The site on the Phage XkdN-like protein posed a mixed chemical problem. Its mostly helical surface put greasy methionine, isoleucine and phenylalanine side chains close to small polar groups and several carboxylates, so a binder had to cover hydrophobic patches without stranding their polar neighbors.

Target sequence: MTASVSDFLLENVESPVKHEQVKFKRFKSPFEIKSLNMKEISSLRKEATRRVLNKKTHQYENDTDQDKFSGLVMERAVVSPSLNNEELQKSYGCIADPSGLLQTMLTAGEYSELSDRVMEICGLNDDSDDAEVLKDEAKN

Starting binder, a 63-residue minibinder: NEFLKEEILRRVKSAKRRGRSARSTWKAVRRYIEEVGKRLGDEEETRSLYRFLFYLIFQFYPV

Predicted complex (target, then binder):
């Protein structure tokens, strides 16, 4: 019995995109996030990267704006609230600045927690948790 | 603060070198930033450190 190529067609496989809600006490409604794939993350890394001259070597090097990269990833992962919503942006004084809006809305602790959940849903959640590893002992 | 970022980088590199997972490394260094953040008393500076760690995890542990 040989596997059919049709078993691998996009319409015949479960979506790799995951969604999760993250509830914070200060907000009546939960935030909603989605996972990003490698292509999306690579694209955002390129968007945050520029060529700069290294004064010591006199050669151009890639310089990734780390804050911009992190902000772009978080901005893309957050599907609710819509960080592009004009009324929301105005409410926090963050016109046309979705990444800045998110950081303005959240305390450092809330931002850290949301970042943790984004990282987890993007597949950086391996079997490092002792409790989870024991539950998965069988098989991976 | 450049000193704090250098320490965060050192911790991530050390954890990666020792074979720790992305999740384990994130949890360990996040705890360090949480402690430092209490002494800083500055929400934006603390968020900046979390953004830096987030970047490093994606840099050292590509999805």
């Amino acid at each position: 019995m040989t596997a059919s190529v049709s078993d691998f067609l996009l319409e015949n496989v479960e979506s790799p995109v995951k969604h999760e809600q993250v509830k914070f006490k200060r907000f009546k409604s939960p935030f909603e996030i989605k996972s990003l794939n490698m292509k999306e993350i690579s694209s955002l890394r390129k968007e945050a990267t520029r060529r700069v001259l290294n004064k010591k070597t006199h050669q151009y090097e890639n310089d990734t704006d780390q804050d911009k990269f992190s902000g772009l990833v978080m901005e893309r992962a957050v599907v609710s609230p819509s960080l592009n919503n004009e009324e929301l942006q105005k409410s926090y004084g963050c016109i046309a600045d979705p990444s800045g809006l998110l950081q303005t809305m959240l305390t450092a602790g809330e931002y850290s927690e949301l970042s943790d959940r984004v990282m987890e849903i993007c597949g950086l959640n391996d079997d490092s948790d002792d409790a989870e590893v024991l539950k998965d002992e069988a098989k991976n | 603060n450049e000193f704090l970022k250098e320490e965060i980088l050192r911790r991530v590199k050390s954890a990666k070198r020792r074979g720790r997972s992305a999740r384990s490394t994130w949890k360990a260094v996040r705890r360090y930033i949480e402690e430092v953040g209490k002494r800083l008393g500055d929400e934006e500076e603390t968020r900046s450190l979390y953004r830096f760690l987030f970047y490093l995890i994606f840099q050292f542990y590509p999805v």

All structures and binding effects here came from computational prediction, with nothing measured at the bench. The binder met the target mainly through its second and third helices. Each trial made substitutions in the baseline, meaning the best design up to that point.

## Trial 1

The R51M and Q59E form of the binder was predicted to grip more tightly and became the baseline. On helix 3, M51 gave up arginine's salt bridge to target D67 and hydrogen bond to Q103, but lay against both, along with S70 and Y111. E59 turned a glancing contact with target R45 into a salt bridge. Either could have driven the gain.

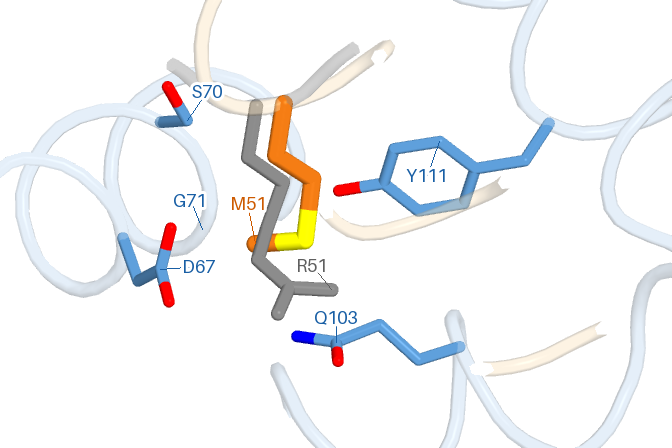
R51M beside target D67, S70, Q103 and Y111, with the old side chain gray, the new one orange and target residues blue. Only one of the repeated predictions is pictured each time, with dashes for its possible hydrogen bonds; the discussion ignores those that don't recur across predictions.

## Trial 2

Swapping in R30L and R47W left a much weaker binder in the prediction. On helix 2, R30 had hydrogen-bonded to target S112 and paired with E113, whereas leucine only grazed S112. W47, on helix 3, lost arginine's hydrogen bonds to the target backbone at Q103 and L106. Both substitutions probably left polar groups short of partners.

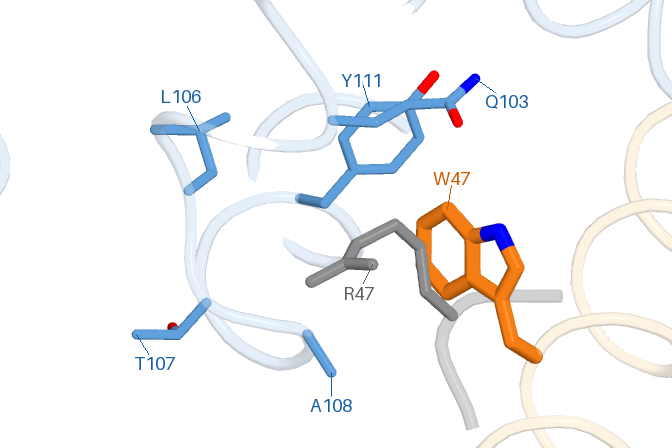
R47W with target Q103, L106, A108 and Y111.

## Trial 3

As a result of R47K and F54M, predicted affinity rose, and both were carried forward. K47 kept the two backbone hydrogen bonds and added contact with target T107. M54 touched the same target residues as phenylalanine: S70, V73, M74, S115 and M119. Its flexibility may have improved the fit, though neither substitution was isolated.

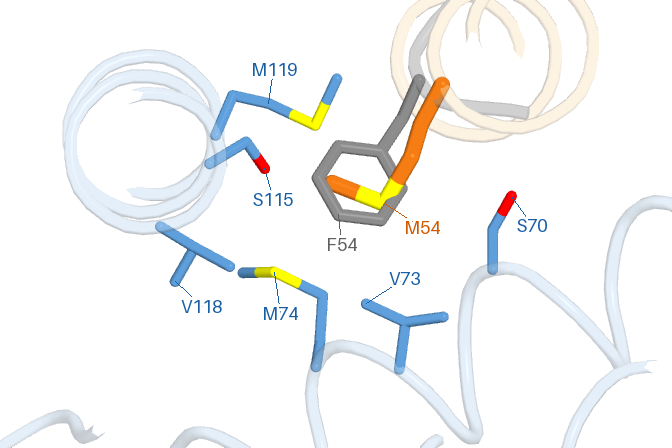
F54M among target S70, V73, M74, S115 and M119.

## Trial 4

The R23Y, R30W, E44M and E59L variant held the target less tightly in the model. Y23, on helix 2, gained a hydrogen bond to target D116 and broader contact, but W30 lost the E113 salt bridge and L59 had no stable partner. Position 44 stayed marginal. Removing charges may have cost more than the added surface repaid.

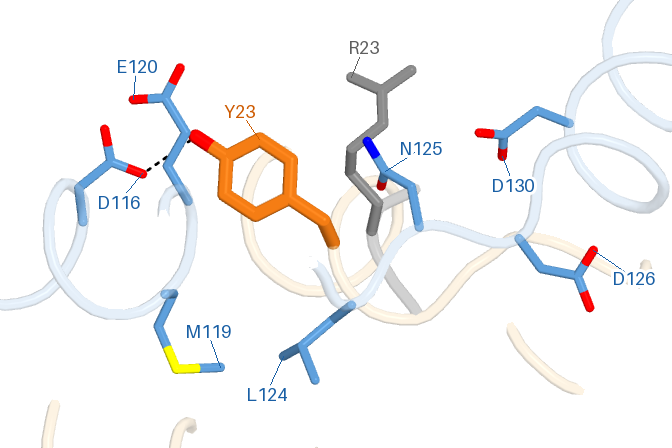
R23Y near target D116, M119, E120, L124 and N125.

## Trial 5

Introducing K5M and Y55W gave about the same predicted binding, so the baseline stayed. Position 5, on helix 1, only skimmed the target either way. W55 lost target T64 but still rested on Q66 and F69, suggesting room for either aromatic ring.

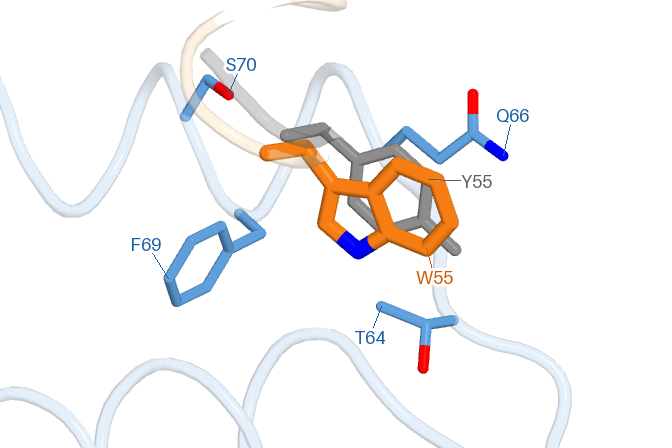
Y55W with target T64, Q66, F69 and S70.

## Trial 6

With S21K, R23K, K47E and S48A, predicted affinity fell sharply. K21, in a loop, and K23 made new contacts around target L124 to D129, while position 48 remained peripheral. E47 lost both hydrogen bonds to the target backbone. That was a likely cause, since a carboxylate cannot donate to carbonyl oxygens.

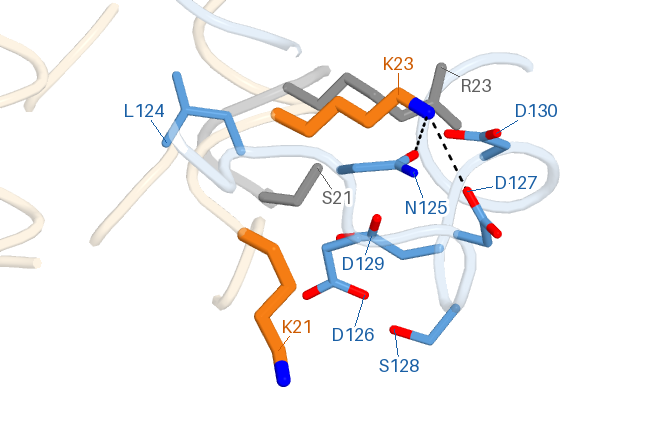
R23K and S21K beside target L124, N125, D126 and D129.

## Trial 7

The E43D and M51W form was predicted to grip far less tightly. D43, on helix 3, kept its hydrogen bond to the backbone of target A108. W51 retained methionine's contacts, reached target G71 and hydrogen-bonded to Y111. The contacts did not explain the drop, though a rigid indole may have been too bulky.

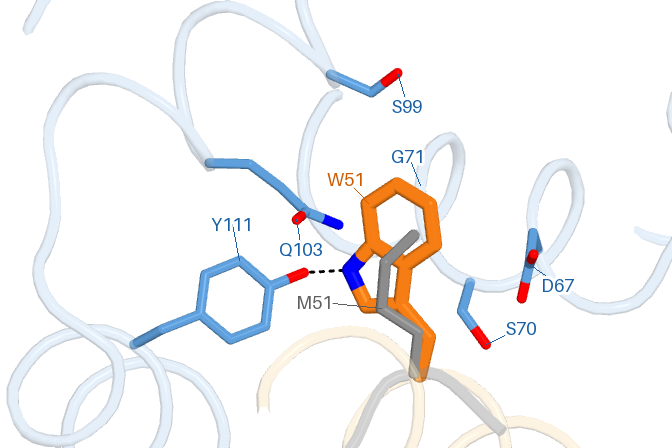
M51W among target D67, S70, G71, Q103 and Y111.

## Trial 8

Swapping in E44D and M51R left a roughly equal binder by prediction, and the baseline was kept. D44 lost a faint contact with target Q103, while R51 recovered the D67 salt bridge and Q103 hydrogen bond. Either long, flexible side chain seemed acceptable at 51, hinting that Q59E had mattered more in trial 1.

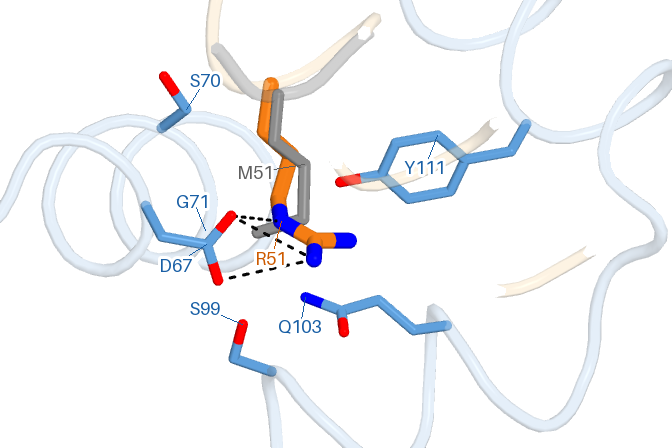
M51R with target D67, S70, Q103 and Y111.

## Trial 9

As a result of Y50F and M51L, computed affinity declined. F50, on helix 3, still touched target S112 without its hydroxyl. L51 kept target S70 and Y111 but no longer reached D67 or Q103, so a shorter, branched side chain may have spanned this spot poorly.

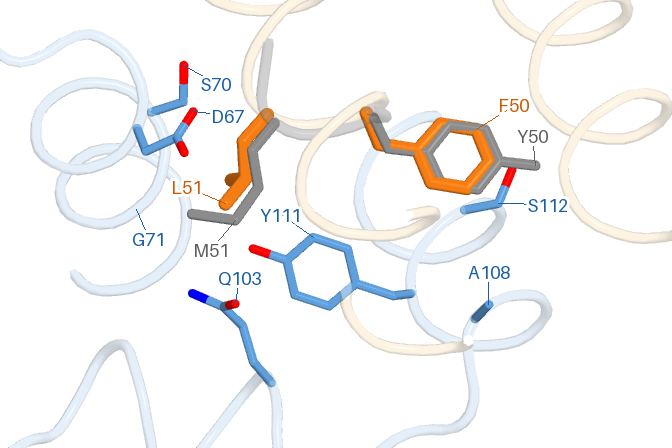
M51L and Y50F near target S70, Q103, Y111 and S112.

## Trial 10

The K27F, K47H, Y50F and M51I variant was predicted to bind far more weakly. The model could not place it reliably, so its contacts were unknown. It removed helix 2's K27, which had paired with target D116, and shortened the side chains at 47 and 51. Any of these could have contributed.

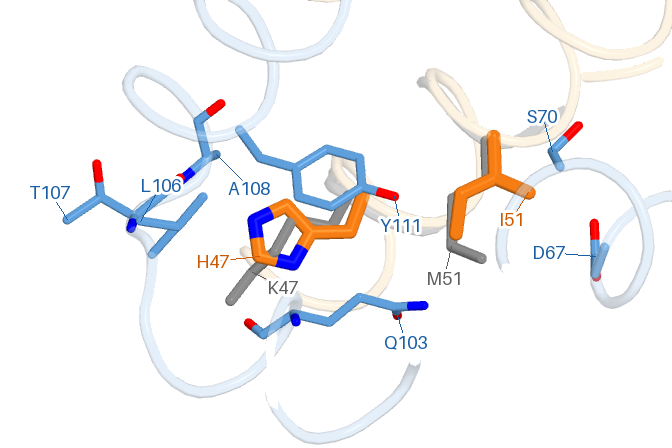
M51I and K47H with target D67, S70, Q103, L106 and Y111.

## Trial 11

Introducing R30Q and E43T weakened predicted binding. Q30 kept the hydrogen bonds to target S112 but could not form a salt bridge with E113. T43 lost the bond to the target A108 backbone and hardly reached that residue. Lost charge and lost reach were both plausible explanations.

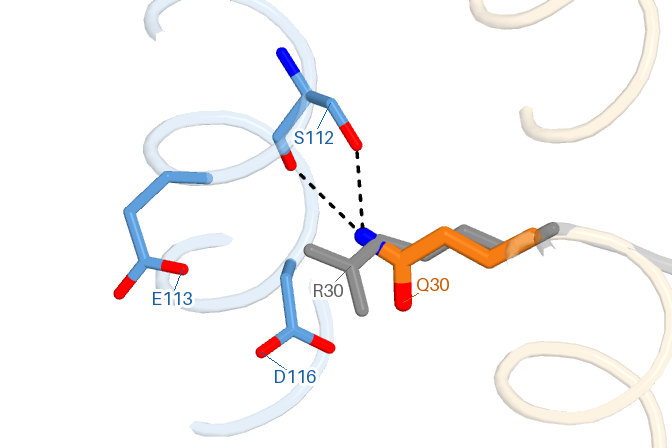
R30Q beside target S112, E113 and D116.

## Trial 12

With E34K, S48H, F52S and Y61M, predicted affinity improved, making this the baseline. On helix 3, H48 hydrogen-bonded to target D67, which serine had only brushed, and S52 replaced a ring's contact with target Q66 by a hydrogen bond. Binder K5 also paired with D67. Positions 34 and 61 had no lasting contacts before or after. Better polar matching may have helped, as may a more positive charge facing an acidic target.

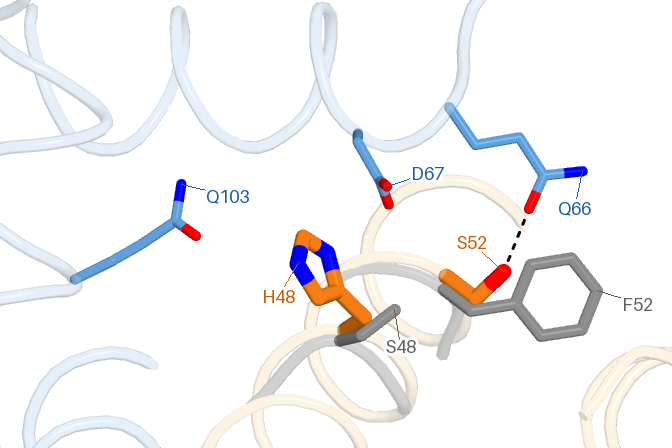
S48H and F52S with target Q66, D67 and Q103.

## Trial 13

The A22S, W26L, M51Q and S52Q form gripped far less tightly in the prediction. On helix 2, S22 still touched target L124, but L26 lost tryptophan's hydrogen bond to D116 and its contacts with S115 and L124. Q51 lost target Q103, and Q52 lost the Q66 hydrogen bond. The damage was too widespread to assign to one substitution.

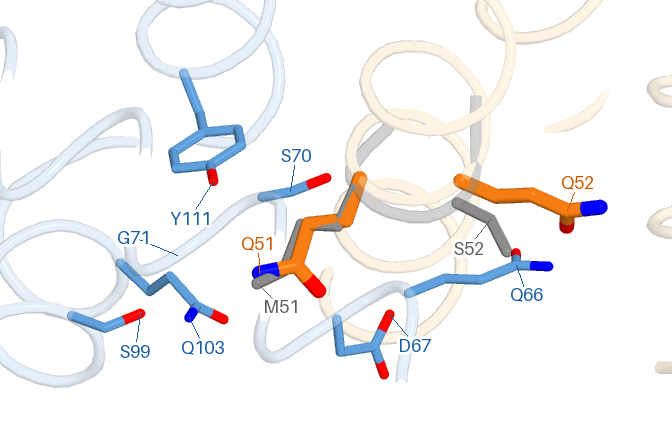
M51Q and S52Q near target Q66, D67, S70, Q103 and Y111.

## Trial 14

Swapping in K5W, S21A, R23L and F58L left a much weaker predicted binder, with no dependable bound structure. In the baseline, K5 had paired with target D67, S21 had touched D126, and R23 had formed salt bridges with E120 and D126. F58, on helix 3, had covered target I41, F69 and M119. Losing charge pairs or aromatic bulk could each have hurt.

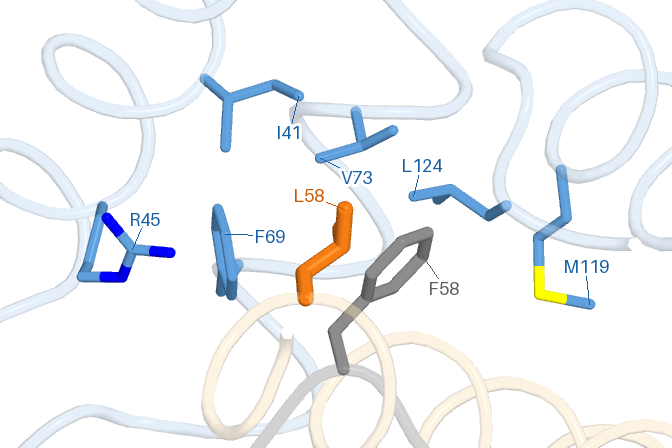
F58L with target I41, R45, F69 and M119.

## Trial 15

As a result of A22S and R23L, predicted affinity dropped steeply, and the binder's placement was again uncertain. A22 had rested on target L124, a contact serine preserved in trial 13. Suspicion therefore fell more on L23, which could not replace arginine's two salt bridges, though it was never tested alone.

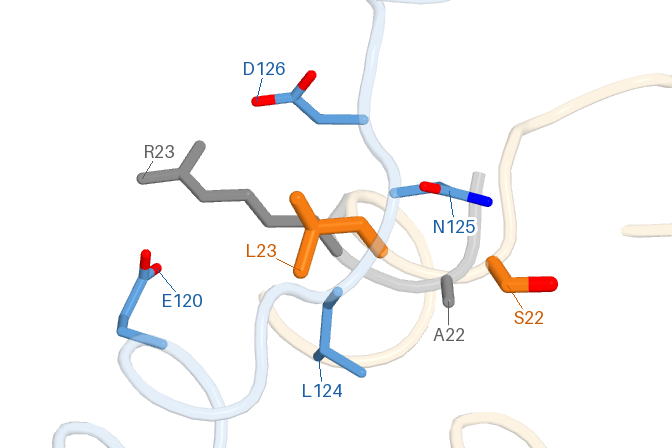
R23L and A22S, laid onto the earlier design's pose, with target E120, L124, N125 and D126.

## Trial 16

The K27R and H48Y form was predicted to grip about as tightly, leaving the baseline in place. R27 paired with target E120 but lost D116, and Y48 touched target D67 without the hydrogen bond. Those two bonds appeared dispensable, or their loss was offset.

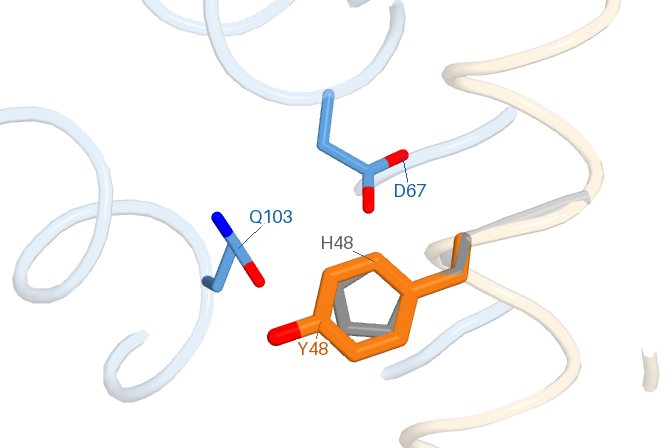
H48Y beside target D67 and Q103.

## What the target wanted

The best design came from trial 12 and carried E34K, R47K, S48H, R51M, F52S, F54M, Q59E and Y61M. It was predicted to bind far better than the start, with a confidently modelled interface.

Final binder: NEFLKEEILRRVKSAKRRGRSARSTWKAVRRYIKEVGKRLGDEEETKHLYMSLMYLIFEFMPV

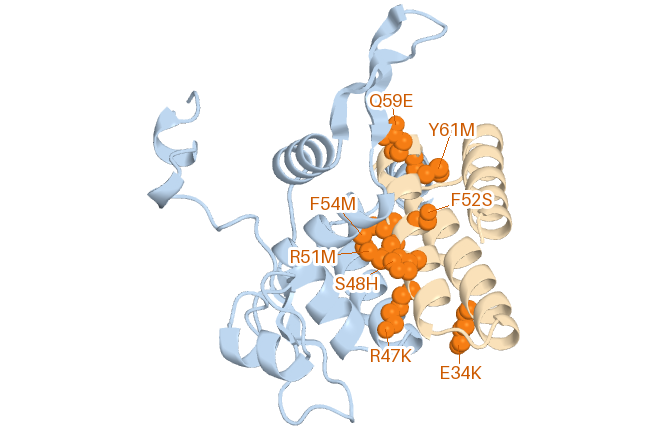
The whole final complex, with the target pale blue, the binder pale orange and side chains that differ from the start as orange spheres.

Since substitutions always came in groups, the preferences were inferences. On binder helix 2, the predictions favored positive side chains at 23, 27 and 30, facing target E113, D116, E120 and D126, with W26 covering M119 and L124.

On helix 3, they favored lysine or arginine at 47 for the target's backbone carbonyls, and long, flexible methionine or arginine at 51. M54, F58 and an aromatic at 55 covered the hydrophobic patch around target F69, V73 and M119. At its edges, the best design placed E43 against target A108, H48 against D67, S52 against Q66 and E59 against R45.

The changes to avoid, judging by the weaker predictions, were removing the positive charge at binder 23, 30 or 47, shortening E43 or W26, and putting a bulky, branched or amide side chain at 51.